The target was S-protein homolog 30 from Brassicaceae, possibly a single domain of it: MLVTITCFGLNQACIKNHVVILNLLAPGRILEYHCYSNVDDLGVKRLDFNATPFTIKFHDEIPNLTKWNCILRQGPNNSMEYSYDVEVYKAGPRLIPRCGQLRAWAARIDGIYFARKYNTPLKRVLFWNK

The starting antibody Fv, with its heavy chain (HC) and light chain (LC) each numbered sequentially: VH: QVQLVQSGAEVKKPGSSVKVSCKASGYTFREYPIEWVRQAPGQGLEWMGIINPKYDKTDYNQRFKGRVTITADESTSTAYMELSSLRSEDTAVYYCARADLTALGALDLWGQGTLVTVSS VL: DIVMTQTPLSLSVTPGQPASISCRSSQSLLFSDGEYLLHWYLQKPGQSPQLLIYEASDRASGVPDRFSGSGSGTDFTLKISRVEAEDVGVYYCMQALQNPVTFGQGTKLEIK

Computed backbone of the complex, before any changes:
């Protein structure tokens, strides 16, 4: 799946980073997600199959400690029996904040898929825990 | 025009100090770390340290700790590197470079270099 | 410290022929999200270094497509598909994973 984003901020030196959560499970299957960082907790939310992706937009904090996690849950009949607490973003090393980063995470029945660049295919990187 | 312009060449005696300036223009200075790299004549590249001007945070190559101080002045968009207790082996071209924020620490912009010659 | 080892240290190439430069690190350069924090630079005679390849495989802006980078873990390669006279200089690999940042020794490319 390709993610296309149009940039309108021509004078921005540091474009916000994006964590994107997609539900690619199956029709009728809901993805439960709970994203949090060191500072913010976005609470438990639900995403319908193939709905508009959920996006977190942010700048890194110094001393490069920004970290986002998303607890993803899914299951047959929306049982939510399969889960993973995914580190969806980690700030770069060596006092260097990141800008314009993409972290696209997609839930599928067989696992959790990832891409970090626009116009690249999603690849499975994690298997669900039960 | 995006650039880093460094101060001119210097000739120093052993035991003295040198302070090299690196003036940024054409971009938002405080948003990008500046890294310092030196190159002795005919030799390779050696990293000295980094400053993040936004937070006034530094880290140094431990082999220079105690002799190197890196600072930044946001009002003039200028970074400084000061090397004390100079020795003949400190003769080198000193570069400042901007760390890219998308390509995690790739040095995408370099100053022209400042030759520091240490001789008696 | 991460030790970066380049081979060869010197390379003499006939124009139009390919060139290949190896860079090996003493430990994996993989960062947590699948990036390899390995960058390549060219220093042309009398000039400052310039960025060629970042994150092992991505070309910097304005770099011709005859330059390519590859590799993973501890082993990385810079390739020039057809060497041109303007490619003369010293090539450095650099790890940006941890401080102190370290460079390979450099590979001097000359035209035969």
């Amino acid at each position: 799946m390709l993610v296309t984003i149009t940039c309108f901020g021509l004078n921005q030196a540091c474009i916000k980073n994006h964590v994107v959560i997609l539900n690619l499970l199956a029709p009728g299957r809901i993805l439960e997600y709970h994203c949090y960082s060191n500072v913010d907790d976005l609470g438990v939310k639900r995403l319908d199959f193939n709905a508009t992706p959920f996006t977190i937009k942010f700048h890194d904090e110094i001393p490069n400690l920004t970290k986002w996690n998303c607890i993803l849950r899914q299951g047959p009949n929306n049982s939510m029996e399969y889960s993973y607490d995914v580190e969806v973003y980690k700030a770069g090393p060596r006092l260097i904040p990141r800008c314009g980063q993409l972290r696209a995470w997609a839930a599928r029945i067989d696992g959790i898929y990832f891409a970090r660049k626009y116009n690249t295919p999603l690849k499975r990187v994690l298997f669900w825990n039960k | 025009q995006v650039q880093l312009v460094q101060s001119g060449a210097e000739v120093k005696k052993p035991g003295s100090s040198v302070k090299v300036s690196c003036k940024a223009s054409g971009y938002t200075f405080r948003e990008y770390p500046i890294e310092w790299v030196r190159q002795a004549p005919g030799q390779g590249l050696e990293w000295m340290g980094i400053i993040n001007p936004k937070y006034d945070k530094t880290d140094y190559n431990q082999r220079f700790k105690g002799r190197v101080t890196i600072t930044a002045d946001e009002s003039t968009s200028t970074a400084y590197m000061e090397l004390s207790s100079l020795r003949s082996e400190d003769t080198a071209v000193y570069y400042c470079a901007r760390a890219d924020l998308t390509a995690l620490g790739a040095l995408d912009l370099w100053g022209q270099g400042t030759l520091v010659t240490v001789s008696s | 410290d991460i030790v970066m080892t380049q081979t060869p240290l010197s390379l003499s190439v006939t124009p139009g022929q390919p060139a290949s430069i190896s860079c090996r690190s003493s430990q994996s350069l993989l960062f947590s999200d699948g990036e390899y924090l390995l960058h390549w630079y060219l220093q042309k005679p009398g000039q400052s270094p310039q960025l060629l390849i970042y994150e092992a495989s991505d070309r910097a802006s304005g770099v011709p497509d005859r330059f390519s980078g590859s590799g993973s873990g501890t082993d990385f390669t810079l390739k020039i598909s057809r060497v041109e006279a303007e490619d003369v200089g010293v090539y450095y690999c650099m790890q940006a994973l941890q401080n102190p940042v370290t460079f390979g020794q450099g590979t001097k490319l000359e035209i035969k």

All structures and binding effects described here were predicted by computation, and none was measured in a laboratory.

The first mutant made two substitutions, HC I50→E + HC L101→Y, in the starting design, which served as the initial reference. HC I50 had rested against target L95 and I96, while HC L101 touched target P97 and C99 and shared a backbone hydrogen bond with C99. Predicted binding was greatly reduced. The antibody could not be placed reliably on the target. A charge beside nonpolar residues or an oversized ring could have been responsible.

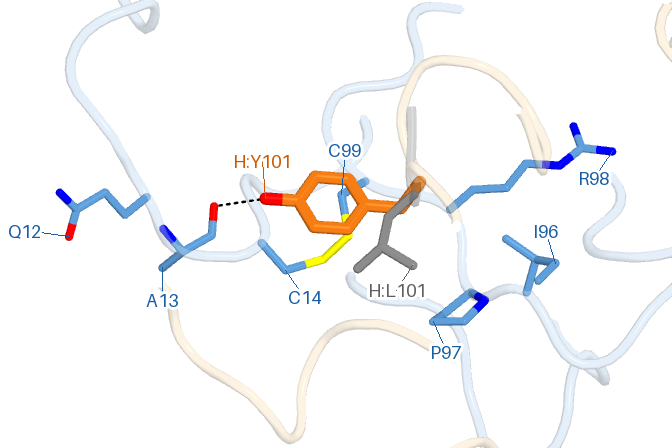
HC L101→Y, with the old side chain in gray, the new one in orange, and target Q12, A13, C14, I96, P97, R98 and C99 in blue. In every panel, a dashed line is a polar contact in that particular model; the text counts only contacts that most of the models share.

HC E35→R replaced a CDR-H1 glutamate that formed a salt bridge with target R94. This mutant came out far behind the reference in the prediction. No dependable binding arrangement emerged, probably because the substitution exchanged an attraction for repulsion between two bulky, positive side chains.

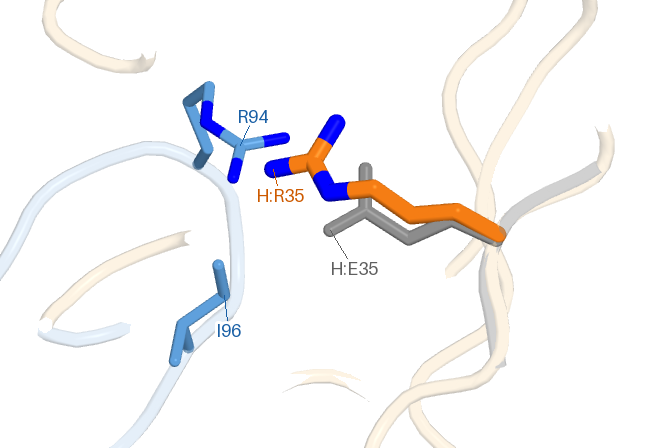
HC E35→R, laid onto the reference pose beside target R94 and I96.

LC D33→T + LC D58→F exchanged two aspartates. LC D33 had formed salt bridges with target R98 and R103, and LC D58 with target K117. Predicted binding was weaker. The threonine only grazed target K90, R98, R103 and R116, while the phenylalanine lay against K117. Giving up charge pairs for little new contact was a plausible cause, though neither substitution was tested alone.

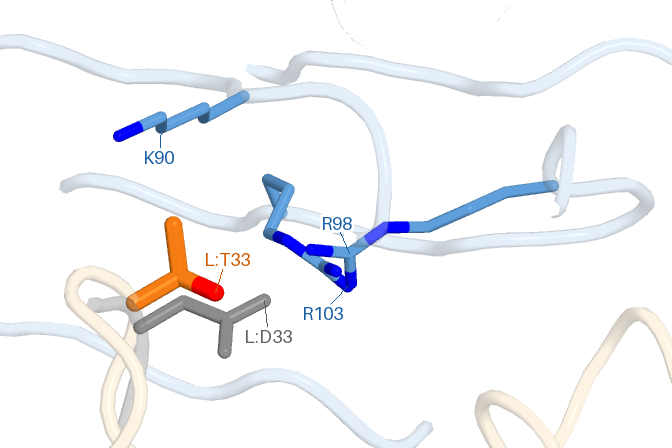
LC D33→T with target K90, R98 and R103.

In HC Y32→W + HC T102→V, the original tyrosine had just brushed target A13. The threonine had hydrogen-bonded to the backbone of target C99 and, through its own backbone, to target Q101. Predicted binding was essentially unchanged, and the reference stayed. The tryptophan lay against target Q12 and A13, and the valine kept only the bond to Q101. Elsewhere, LC S32 gained a hydrogen bond to target R98, while LC E35 lost its salt bridge to target R116. Gains and losses may have cancelled.

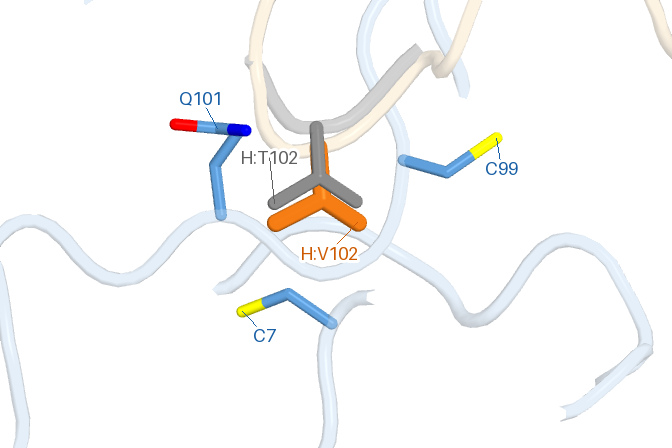
HC T102→V with target C7, C99 and Q101.

HC I50→K + HC N52→S altered CDR-H2, where the isoleucine contacted target L95 and I96 and the asparagine hydrogen-bonded to the L95 backbone. The prediction put this mutant far behind, with no trustworthy placement on the target. Both mutants with a charge at HC 50 had now fared badly, suggesting a preference for a nonpolar side chain, although each carried a second substitution.

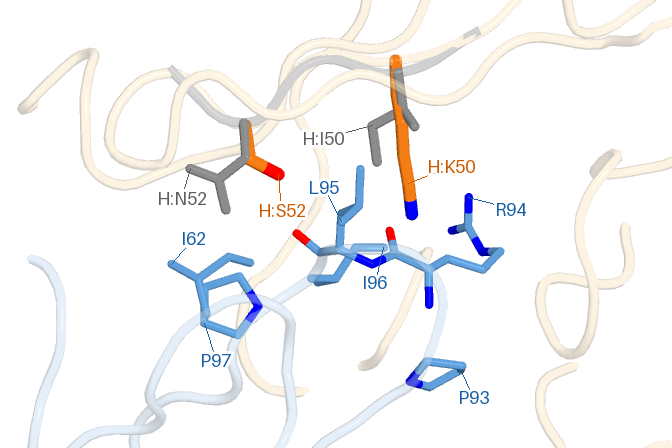
HC I50→K + HC N52→S, overlaid on the reference pose with target I62, P93, R94, L95, I96 and P97.

HC G105→R + LC G34→A gave side chains to two glycines. HC G105 had made only faint contact with target R94 and I96, and LC G34 with target R116. Predicted binding was much weaker. The modelled complex was too uncertain to show new contacts. An arginine crowding and repelling target R94 seemed the likelier cause, but the alanine could not be excluded.

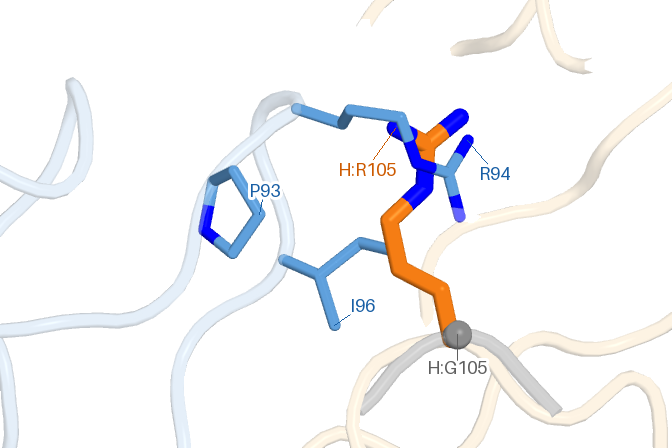
HC G105→R, superimposed on the reference pose with target P93, R94 and I96.

LC D33→V changed only the CDR-L1 aspartate that paired with target R98 and R103. Predicted binding improved, and this mutant became the reference. The valine settled against a different set of target residues, W105, F114 and V125. HC L104 also gained contact with target P93 and LC F31 with target K90, while HC I50 lost contact with target L95. Covering a hydrophobic patch apparently outweighed the salt bridges. The similarly shaped but polar threonine tried earlier had not engaged that patch.

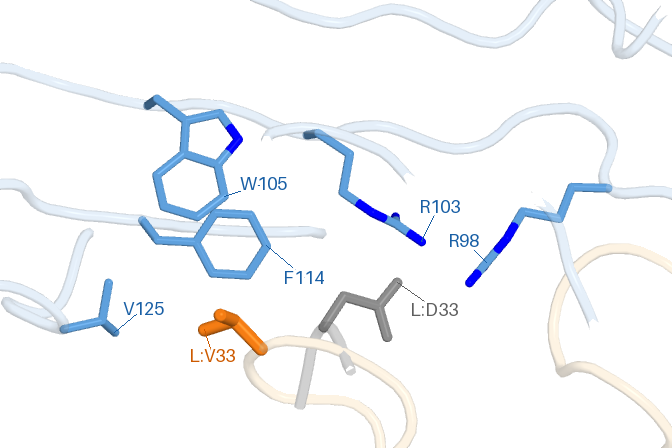
LC D33→V with target R98, R103, W105, F114 and V125.

LC E55→D shortened a CDR-L2 side chain that formed a salt bridge with target R116. The mutant came out about level with the new reference in the prediction and was not kept. Aspartate made the same salt bridge, which suggested that the pairing could accommodate either length of acid.

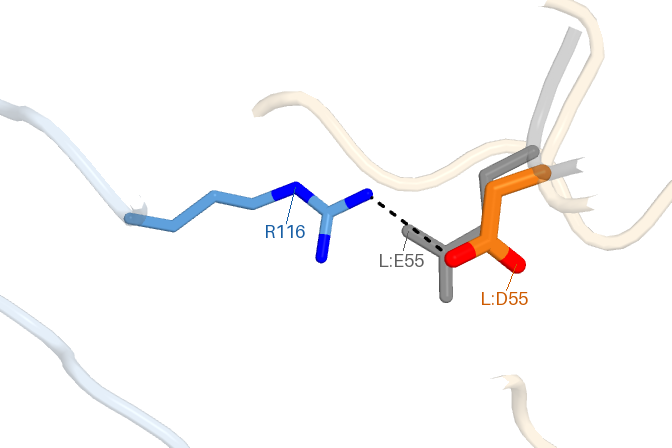
LC E55→D beside target R116.

Next came HC T102→Y + LC G34→D. In the reference, the threonine hydrogen-bonded to target C99 and Q101, and the glycine's backbone to target R116. This pair came out ahead in the prediction and joined LC V33 in the reference. The tyrosine lay against target C99 and G100, reached the backbone of target A13 and I15 with hydrogen bonds, and retained the backbone bond to Q101. LC D34 simply kept the bond glycine had made. The new contacts pointed to the tyrosine, but added negative charge near target R116 may also have helped.

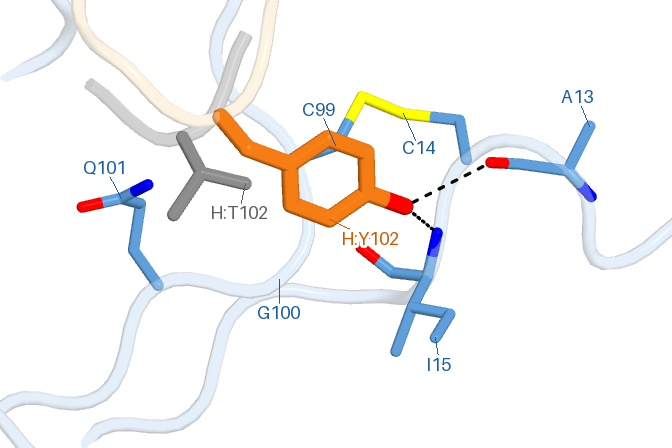
HC T102→Y with target A13, C14, I15, C99, G100 and Q101.

HC Y55→F removed the hydroxyl from a CDR-H2 ring that leaned on target I62. There was no appreciable change in predicted binding, so the reference stood. The phenylalanine had no consistent target contact, while HC L104 gained one with target I96. The contact with I62 probably contributed little or was easily offset.

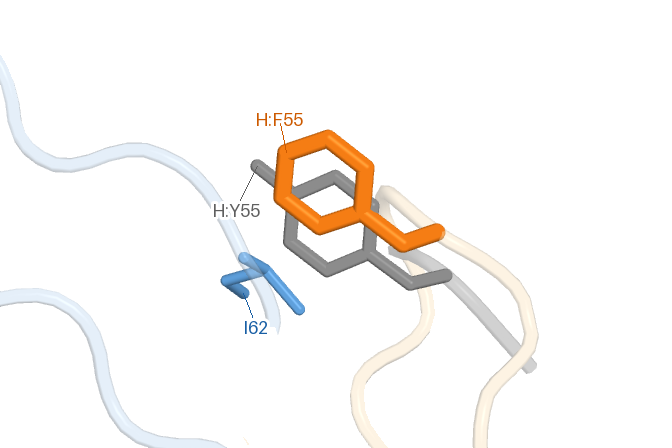
HC Y55→F beside target I62.

LC N99→G removed a CDR-L3 side chain that lay against target R94 and hydrogen-bonded to it. Predicted binding stayed about the same, and the asparagine was retained. Glycine scarcely reached R94, and LC V33 lost contact with target W105. The hydrogen bond appeared dispensable, perhaps because HC E35 still supplied R94 with a charged partner.

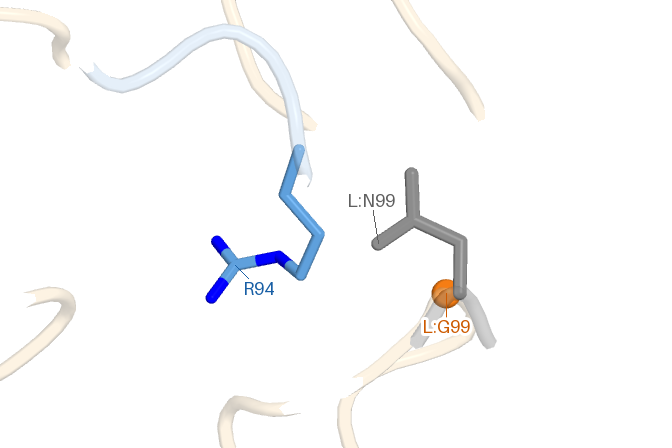
LC N99→G beside target R94.

HC Y102→L + LC E35→Q replaced the tyrosine spanning target A13, I15 and C99 to Q101, along with a glutamate that formed salt bridges with target R98 and R103 and touched R116. The mutant fell behind in the prediction. Leucine kept the G100 contact and the backbone bond to Q101 but lost A13, I15 and C99. Glutamine made hydrogen bonds in place of the salt bridges and still touched R116. Either the lost reach of the tyrosine or the lost charge could have mattered.

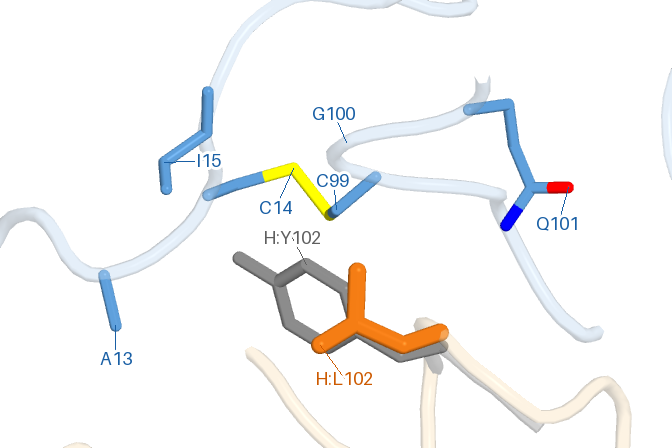
HC Y102→L with target A13, C14, I15, C99, G100 and Q101.

HC Y55→V put a small branched residue in place of the ring touching target I62. Predicted binding was effectively unchanged, and the substitution was not carried forward. Valine still contacted I62, now joined by HC K54, and HC L104 gained contact with target I96. Together with the phenylalanine result, this suggested a tolerant position.

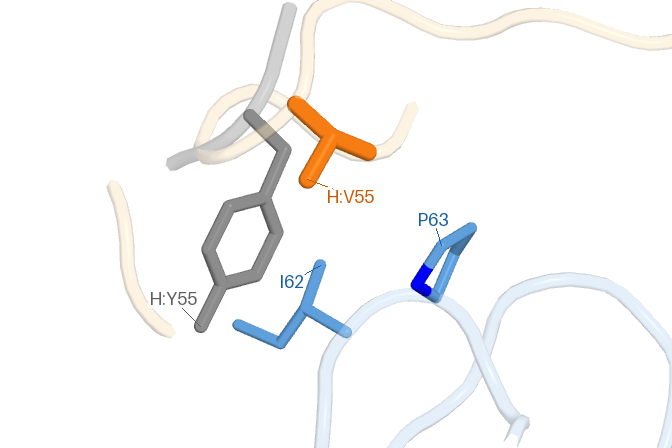
HC Y55→V with target I62 and P63.

LC E35→M placed an uncharged, flexible side chain where glutamate paired with target R98 and R103 and lay against R116. The prediction left it roughly even with the reference, which remained in place. Methionine rested along R103 and R116 without salt bridges, and LC F31 lost contact with target A91. Nonpolar contact may have compensated for the charge. This made the loss of HC Y102 the likelier explanation for the earlier leucine and glutamine result.

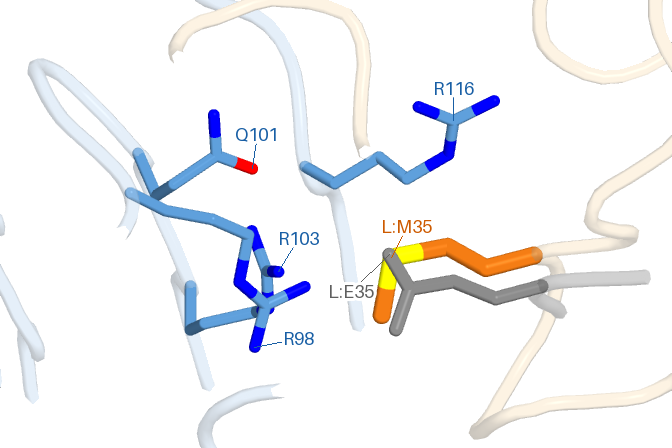
LC E35→M with target R98, Q101, R103 and R116.

HC T58→R + LC E35→W changed a threonine that only skimmed target L95 and the same glutamate among target R98, R103 and R116. Predicted binding was reduced. The new arginine also made little contact with L95. Tryptophan touched R103 and R116 as methionine had, but backbone hydrogen bonds from LC F31 to target K90 and from LC D34 to target R116 disappeared. The bulky ring may have displaced CDR-L1, although an effect of the added positive charge remained possible.

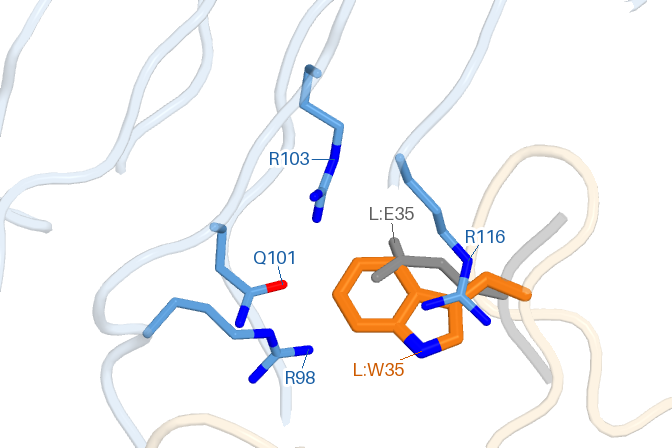
LC E35→W with target R98, Q101, R103 and R116.

On the other chain, HC E35→Y exchanged the salt-bridge partner of target R94 for a neutral ring. This mutant came out behind in the prediction. The tyrosine made only glancing contact with target I96, and both LC N99 and LC V101 lost their hold on R94. Taken with the arginine result, this suggested that HC E35 both attracted R94 and positioned it against CDR-L3.

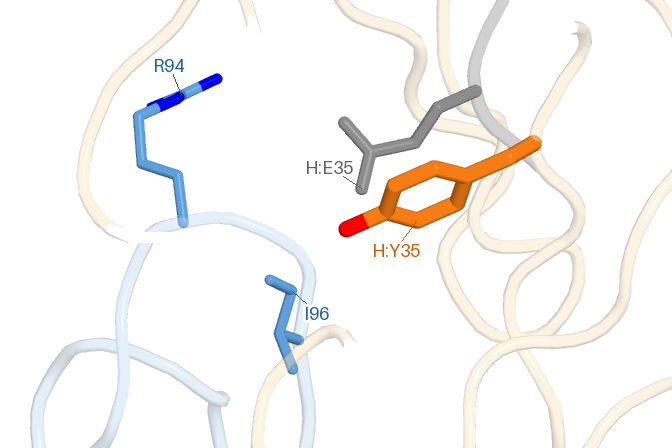
HC E35→Y with target R94 and I96.

HC L101→V shortened a CDR-H3 residue that, in the current reference, touched target C99 and shared a backbone hydrogen bond with it. Predicted binding was stronger, making this mutant the reference. Valine preserved both interactions and added contact with target P97, which HC P33 also regained. The compact side chain probably let the loops fit more closely, consistent with the poor showing of the pair that placed tyrosine here.

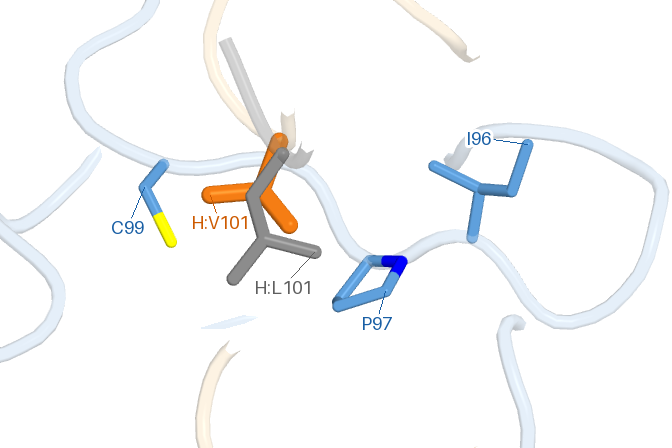
HC L101→V with target I96, P97 and C99.

The best design overall carried HC L101→V + HC T102→Y + LC D33→V + LC G34→D, and its predicted binding was much stronger than that of the start.

Its sequence: VH: QVQLVQSGAEVKKPGSSVKVSCKASGYTFREYPIEWVRQAPGQGLEWMGIINPKYDKTDYNQRFKGRVTITADESTSTAYMELSSLRSEDTAVYYCARADVYALGALDLWGQGTLVTVSS VL: DIVMTQTPLSLSVTPGQPASISCRSSQSLLFSVDEYLLHWYLQKPGQSPQLLIYEASDRASGVPDRFSGSGSGTDFTLKISRVEAEDVGVYYCMQALQNPVTFGQGTKLEIK

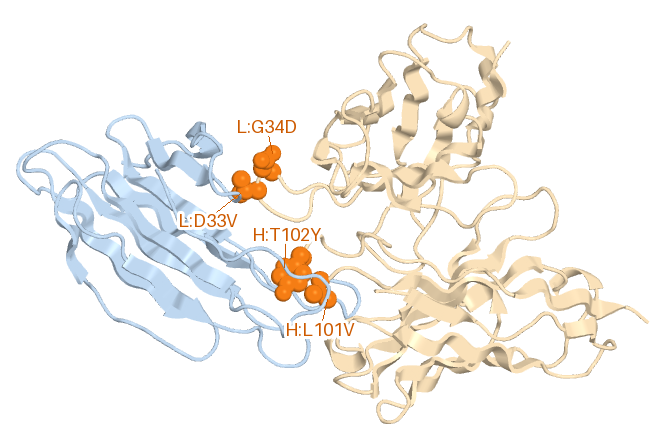
The whole final complex, with the target in pale blue, the antibody in pale orange, and side chains that differ from the start as orange spheres.

The predictions favored a binder that gripped the target loop from A91 to Q101, matching its nonpolar residues with nonpolar side chains and its R94 with an acid. In the confidently modelled final complex, HC E35 paired with target R94, while HC P33 and HC I50 covered target L95 to P97. LC F31 and HC L104 lay against target G92, P93 and R98, though neither was varied. In CDR-H3, the favored residues were a compact valine at HC 101, against target P97 and C99, and a tyrosine at HC 102, long enough to hydrogen-bond to the backbone of target I15. Support for that tyrosine, and for the accompanying LC D34, came only from paired substitutions.

Despite the target's many basic residues, the predictions did not favor every salt bridge. LC 33 did better as a valine against target F114 and V125, and LC 35 accepted methionine. LC 55 worked with either acid, and HC 55 and LC 99 tolerated smaller side chains without predicted gain.

The clearest thing the predictions disfavored was replacing HC E35, especially with a positive charge. On the less direct evidence of paired substitutions, they also argued against a charge at HC 50, bulky residues at HC 101, HC 105 or LC 35, and giving up the acids at LC 33 and LC 58 together without engaging the hydrophobic patch.